The target is a DUF1579 domain-containing protein from an unclassified Sphingomonas.

Target sequence: MKPLLGRWEAEAVGPDGASTMQCTREFKPVLNGSYIQLSAVWVIGPNRQYEELALFGKGESGLIFHSYTSDGKRSNGVAASALDVDPHAIAFEADMPAGRARMVYWPAGDGAFFFAVESKTKKGWNRFMQHRYTPLPG

Starting nanobody, numbered sequentially along the chain rather than by an antibody scheme: QVQLVESGGGLVRPGGSLRLSCAASGSSFFINLMGWYRQAPGKQRELVARITSGGTPDYADSVKGRFTISRDNAKNAVYLQMNSLKPEDTAVYYCNAIEWRGTLDQYWGQGTQVTVSS

The predicted pose of the binder on its target:
Amino acid sequence: MKPLLGRWEAEAVGPDGASTMQCTREFKPVLNGSYIQLSAVWVIGPNRQYEELALFGKGESGLIFHSYTSDGKRSNGVAASALDVDPHAIAFEADMPAGRARMVYWPAGDGAFFFAVESKTKKGWNRFMQHRYTPLPG
Amino acid sequence: QVQLVESGGGLVRPGGSLRLSCAASGSSFFINLMGWYRQAPGKQRELVARITSGGTPDYADSVKGRFTISRDNAKNAVYLQMNSLKPEDTAVYYCNAIEWRGTLDQYWGQGTQVTVSS
Repeated sequence: MKPLLGRWEAEAVGPDGASTMQCTREFKPVLNGSYIQLSAVWVIGPNRQYEELALFGKGESGLIFHSYTSDGKRSNGVAASALDVDPHAIAFEADMPAGRARMVYWPAGDGAFFFAVESKTKKGWNRFMQHRYTPLPG
Repeated sequence: QVQLVESGGGLVRPGGSLRLSCAASGSSFFINLMGWYRQAPGKQRELVARITSGGTPDYADSVKGRFTISRDNAKNAVYLQMNSLKPEDTAVYYCNAIEWRGTLDQYWGQGTQVTVSS
């Protein structure tokens, strides 16, 4: 996960399909380097934010994560391969009520990365979200 | 919370057409994926069609060429045009939406009955 360390920003299409939503992701080592913490923020309206806090750490077969959101929901997943996306992809998979999902990070050029969320299909993966994150100072 | 409200179900004769509509309301971020599932009595719920916010559809084999899914992102609405209806299409049709919010949130409508019968 080393290439993801730091603070990052993206703009995404907002709820009305026309406005923009500001997104930030911060990955930093915590607990004496035993875990990497993700802090994600989406600005979803005037004085409205949505937040996610996640910890990535070693499991038995690779990295695992546990995620908690500001609406009180939780998820967890495991490290996975996404070589079909990029040779340098960092990916995680999780079981969801609608099926298996994959979260994928890969280089986008100029020090940026892409973040995508995909659902498992019979034919492979169906990408339904992609954001481009650029570095923030700090 | 997001709530999904279906409409457009009813009784139709074989070969007929119906158009289903579903609108999302409530505190949605951005609904990334919307679609339709159906469940006939005694059967498991099955995918009929789904569409991404970018407009990419995916259809069950049994409905390809007869059903068309479309989406209005500004309204967070999805539509299913069902043509050449067959008795086998009789089911409760459920609207489904998926939203990425750091987790994958999934929402279901209450369902609308479609009956194809002489």

All structures and outcomes here are computed, and none has been tested at the bench.

## Step 1: Q106F

Q106F, in the binder's CDR3, comes out behind the starting design in the prediction. The original glutamine rests against A98 in a target loop. With phenylalanine, the complex has no dependable pose, so there are no new contacts to read. A rigid, nonpolar ring may be a poor replacement for a flexible, polar side chain here. The starting design remains the running best.

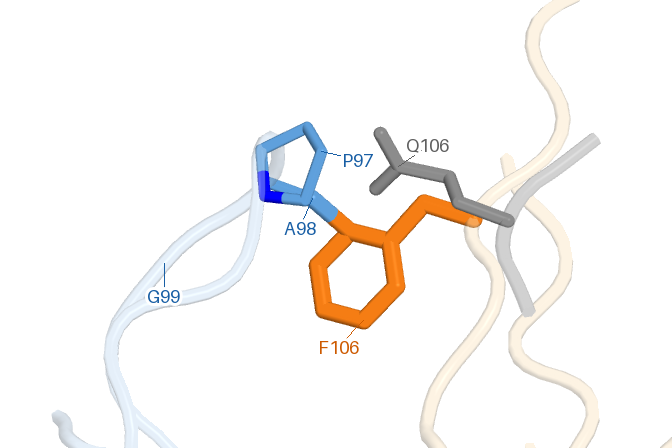
Q106F beside target P97, A98 and G99, with the old side chain in gray, the new one in orange and target residues in blue. The close-ups each come from a single predicted structure, whose polar contacts are dashed; a bond that most other predictions lack is treated as absent in the text.

## Step 2: W100V

The CDR3 substitution W100V is predicted to be harmful. Tryptophan lies across a hydrophobic patch formed by the target's F115, V117, F128 and M129, whereas the valine variant cannot be placed reliably. Valine is also hydrophobic, but it is probably too short to cover the same surface. W100 stays.

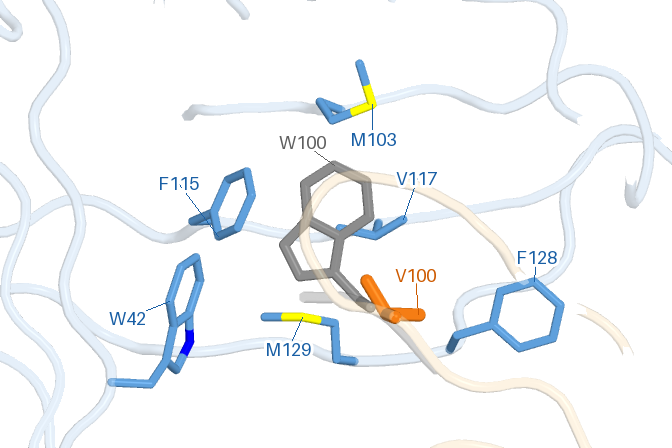
W100V with target residues including F115, V117, F128 and M129.

## Step 3: T103I

T103I, also in CDR3, is computed to be favorable. Threonine only grazes the target's K73, R74 and S75, while isoleucine settles against K73 and P97. It keeps threonine's branched shape but trades the hydroxyl for more hydrocarbon, which plausibly suits a proline ring and the nonpolar stem of a lysine.

CDR1 shifts as well: binder F30 picks up the target's W42, I44 and Y50, while binder F29 lets go of W42 and Y50. The gain may therefore not be purely local. T103I joins the running best.

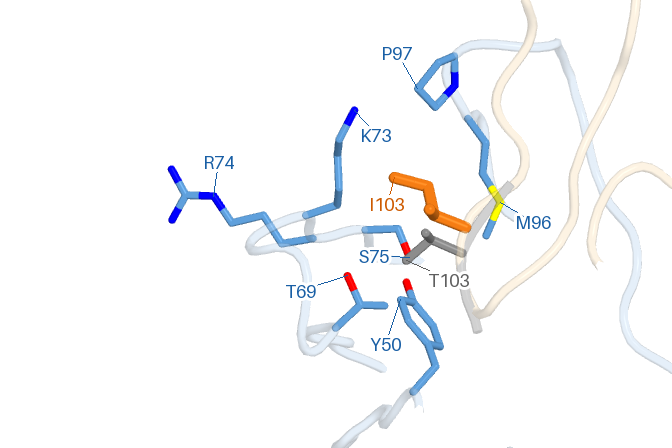
T103I with target residues including K73, R74, S75 and P97.

## Step 4: D105N

With D105N, the design falls behind in the prediction. In the running best, this CDR3 aspartate forms a salt bridge with target K73 and touches target P97. The asparagine variant yields no trustworthy arrangement of the two chains. Since the side chains are nearly the same size, the lost negative charge is the likeliest cause. The substitution is dropped.

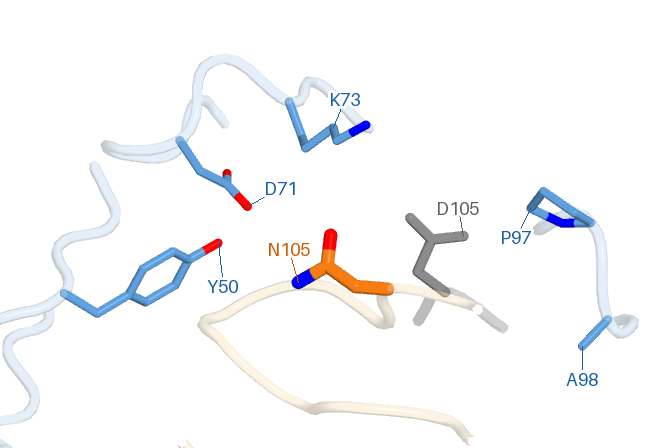
D105N with target residues including K73, P97 and A98.

## Step 5: L104Q

Changing CDR3 by L104Q is computed to be unfavorable. Leucine nestles among the target's M96, A98, A101 and F128, and its backbone makes a hydrogen bond with that of A98. With glutamine, the binder's position becomes uncertain. An amide in these nonpolar surroundings would probably give up water without finding good partners to replace it. L104 is retained.

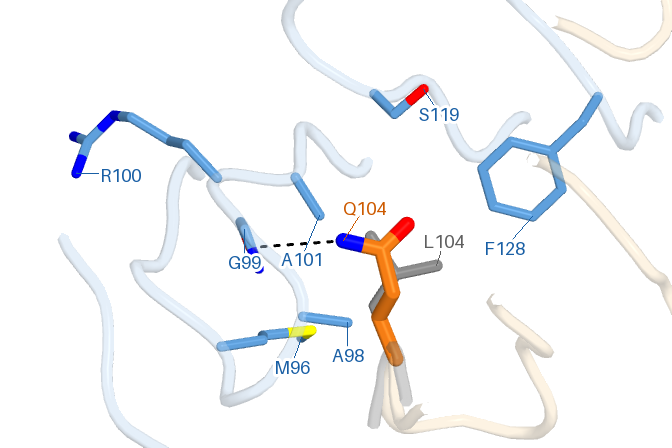
L104Q with target residues including M96, A98, A101 and F128.

## Step 6: S53Y

S53Y, in CDR2, is predicted to do harm. The small serine sits against target P15, and the tyrosine variant has no well-defined pose. There may be too little room for a ring beside this target loop, though no modelled contact confirms a clash. The running best is unchanged.

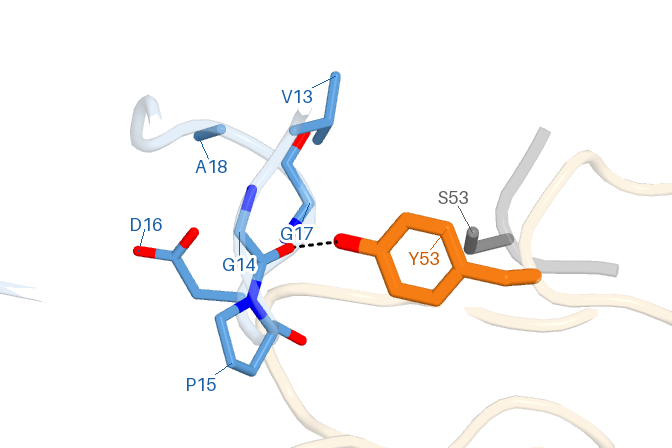
S53Y beside the target stretch from V13 to A18, which includes P15.

## Step 7: W100Y

W100Y comes out ahead in the prediction. In the running best, tryptophan contacts the target's M96, M103, V117, F128 and M129. Tyrosine keeps V117, F128 and M129, adds F115 and leaves M96 and M103.

Unlike valine, tyrosine preserves a flat aromatic face, and its narrower ring may fit the patch more comfortably than tryptophan's. The contacts alone do not make the advantage obvious. Y100 is carried forward.

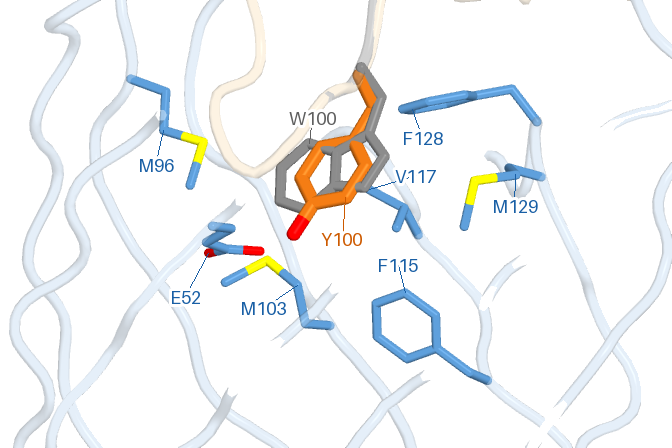
W100Y with target residues including M96, M103, F115, V117, F128 and M129.

## Step 8: S28I

In CDR1, S28I is predicted to be helpful. Serine only brushes target P15, whereas the isoleucine makes a backbone hydrogen bond to target R48. Binder F30 also gains contact with the target's G14 and P15, and binder Y100 reaches target M96.

A backbone bond does not use the isoleucine side chain, so the benefit is probably indirect, perhaps through a change in how CDR1 lies. The running best now includes I28.

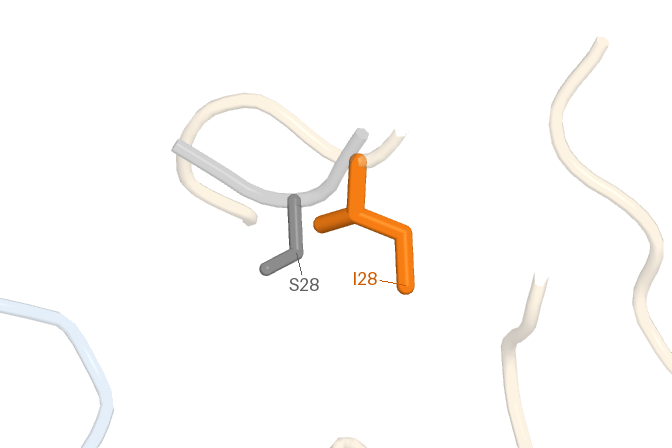
S28I, with the old binder laid onto the new pose and no target residue near enough to be drawn.

## Step 9: I28W, R50L and Y100I

Together, I28W in CDR1, R50L in CDR2 and Y100I in CDR3 come out far behind in the prediction. Beforehand, I28 has its backbone bond to target R48, and binder R50 lightly touches the target's S119, T121 and N126. Y100 covers the target's M96, M103, F115, V117, F128 and M129. Afterward, no credible pose remains.

Losing the ring at position 100 is a reasonable suspect, given the valine result, but the damage cannot be assigned to any one substitution. All three are discarded.

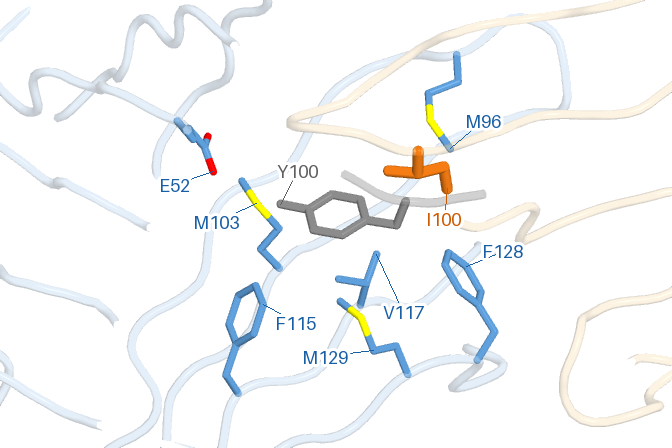
Y100I with target residues including M96, M103, F115, V117, F128 and M129.

## Step 10: L33Q, I98L and D105E

The combination of L33Q in CDR1 with I98L and D105E in CDR3 is computed to be favorable. Glutamine 33 keeps leucine's contact with target F128 and adds a hydrogen bond to target N126. At binder position 98, isoleucine touches the target's A98, while leucine lies against F128. Glutamate 105 preserves the salt bridge to target K73 with a longer side chain.

Elsewhere, binder R50 gains contact with target N126, binder N73 leaves target D16, and binder Q106 loses a hydrogen bond to the backbone of target P97. The new polar and hydrophobic pairings both make chemical sense, but this step cannot separate their effects. All three substitutions enter the running best.

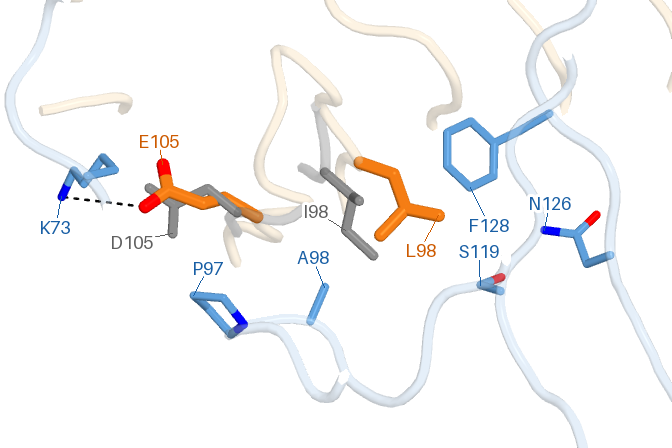
D105E and I98L with target residues including K73, A98, N126 and F128.

## Step 11: L98F

The prediction puts L98F behind the running best. Leucine contacts target F128, but phenylalanine meets the target's A98 and S119 instead. Binder Y100 loses target F115, and binder R101 loses a hydrogen bond to target Y50.

New backbone hydrogen bonds appear, from binder F29 to target R48 and from binder G102 to target Y50, and binder N73 regains target D16. These do not make up the difference, perhaps because the larger ring unsettles the neighboring CDR3 contacts. L98 stays.

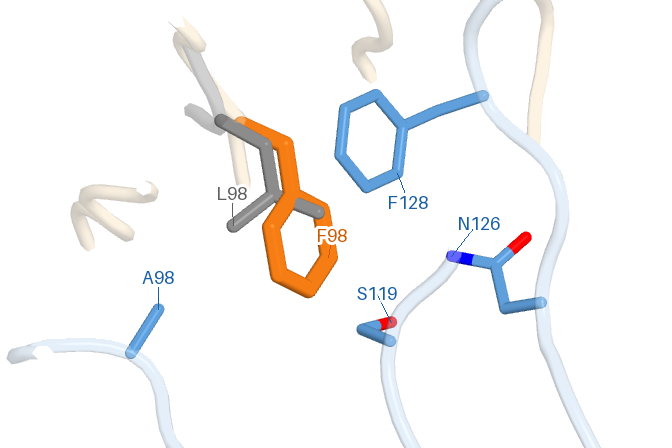
L98F with target A98, S119, N126 and F128.

## Step 12: Y100S

Y100S is predicted to be very harmful. Tyrosine spans the target's M96, F115, V117, F128 and M129, and with serine the binder finds no reliable placement. Serine retains a hydroxyl but offers almost no nonpolar surface. Along with the earlier variants, this suggests that the aromatic ring is what the patch needs. Y100 is kept.

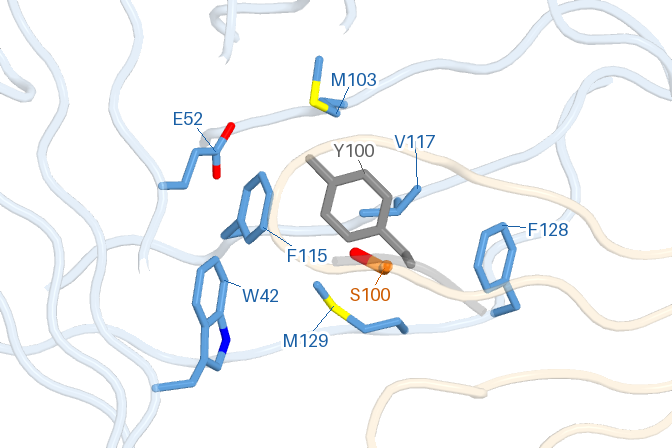
Y100S with target residues including F115, V117, F128 and M129.

## Step 13: P57T, E105D and Q106E

P57T in CDR2, with E105D and Q106E in CDR3, is predicted to be harmless, leaving the design about level. Neither residue at binder position 57 has a lasting target contact, and glutamate 106 rests against target A98 as glutamine does. Aspartate 105 loses the salt bridge to target K73 and only skims P97 and A98. Binder L104 loses target A101, but binder R101 no longer sits near the like charge of K73.

Losses and gains may cancel. The salt bridge itself seems dispensable in this combination, which still supplies negative charge nearby, unlike D105N. The running best does not change.

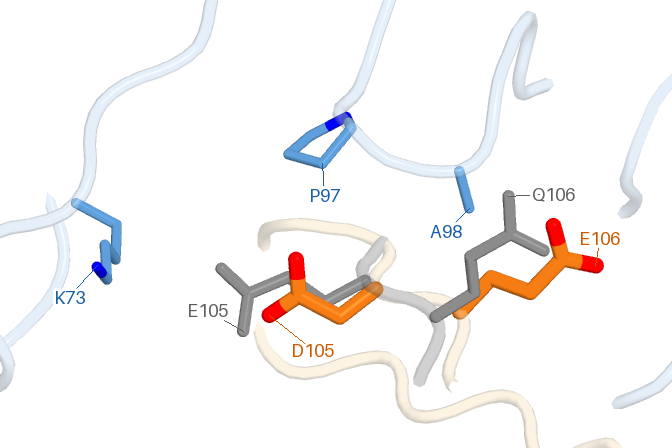
E105D and Q106E with target K73, P97 and A98.

## Step 14: F29L

F29L, in CDR1, is computed to be unfavorable. Phenylalanine lies against the target's W42, I44 and Y50, while leucine keeps only Y50. Binder F30 takes up W42 and I44 and leaves target G14.

Farther away, binder Y100 loses target M96, and binder L104 loses its backbone hydrogen bond with target A98. These CDR3 losses may matter more than the missing ring. The substitution is not kept.

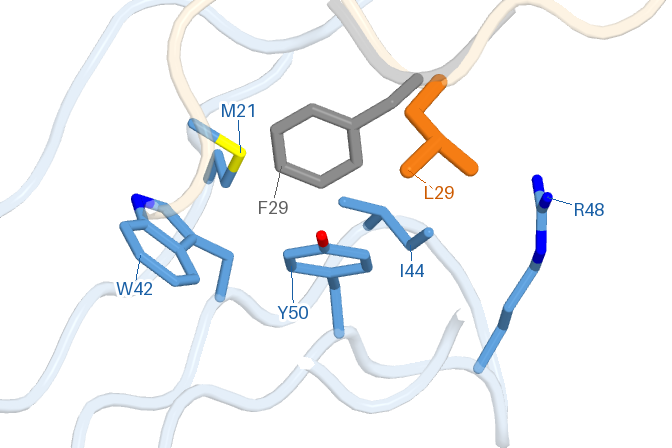
F29L with target residues including W42, I44 and Y50.

## Step 15: F29T

F29T makes little difference in the prediction. Threonine holds on to the target's I44 and Y50 but not W42. Binder F30 again moves onto W42 and I44 and away from target G14, this time without the CDR3 losses.

An aromatic residue thus appears optional at position 29, possibly because its neighbor can stand in. Why threonine is tolerated better than leucine is not clear from the local contacts. The running best keeps F29.

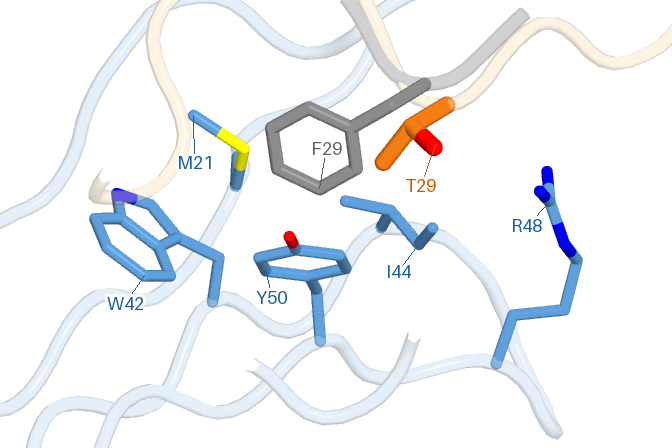
F29T with target residues including W42, I44 and Y50.

## Step 16: N32D

With N32D in CDR1, the design comes out ahead in the prediction. Asparagine touches target F128, and aspartate touches both F128 and M129. Binder F29 adds target Q49, while binder R101 gains the target's M21 and W42 but loses its backbone hydrogen bond to Y50. Binder F30 leaves the target's G14 and P15.

The new charge has no salt-bridge partner on the target, so the benefit may come from a resettling of the loops. N32D is kept.

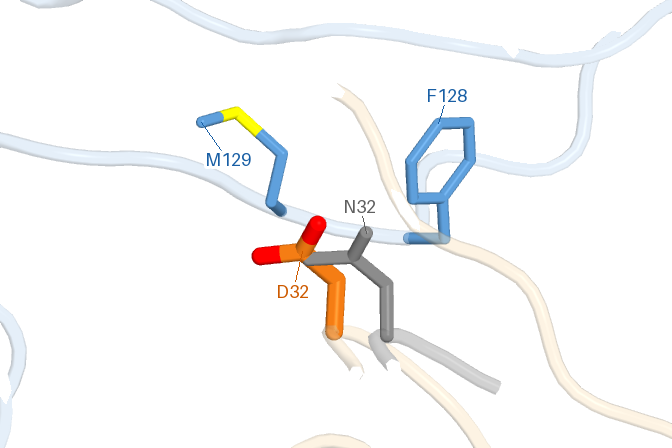
N32D with target F128 and M129.

## The resulting design

The best design overall carries S28I, N32D, L33Q, I98L, W100Y, T103I and D105E. It comes out far ahead of the start in the prediction, with a confidently modelled interface.

Final sequence: QVQLVESGGGLVRPGGSLRLSCAASGSIFFIDQMGWYRQAPGKQRELVARITSGGTPDYADSVKGRFTISRDNAKNAVYLQMNSLKPEDTAVYYCNALEYRGILEQYWGQGTQVTVSS

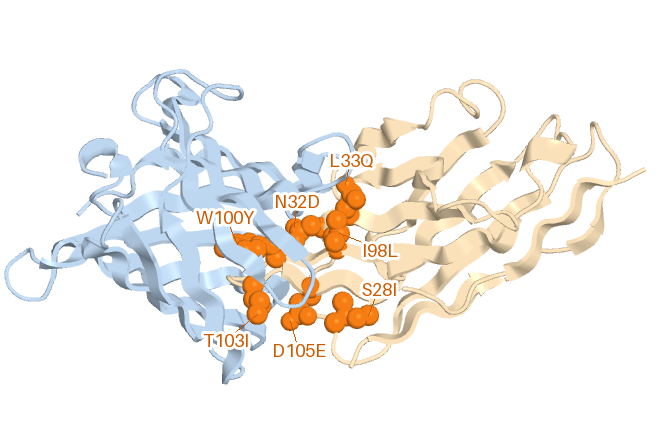
The final complex, with the target in pale blue, the binder in pale orange and side chains that differ from the start as orange spheres.

## What the predictions favor against this target

The predictions favor a hydrophobic core supplied by CDR3. Binder position 100 needs an aromatic ring, preferably tyrosine, for the target's M96, M103, F115, V117 and F128. Leucine suits position 104, among target M96, A98, A101 and F128, and isoleucine suits position 103, against target K73 and P97. At position 98, leucine beside target F128 does better than phenylalanine.

Around this core, they favor an acidic residue at binder position 105, near target K73, along with isoleucine at 28 and aspartate at 32. Binder Q33 and R50 form hydrogen bonds with target N126, though neither is tested alone. Binder F29, F30 and R101 cover the target surface around M21, W42, I44 and Y50, where threonine can replace F29.

The changes to avoid in the binder are small or nonaromatic residues at 100, glutamine at 104, asparagine at 105, leucine at 29, and added rings at 53, 98 or 106.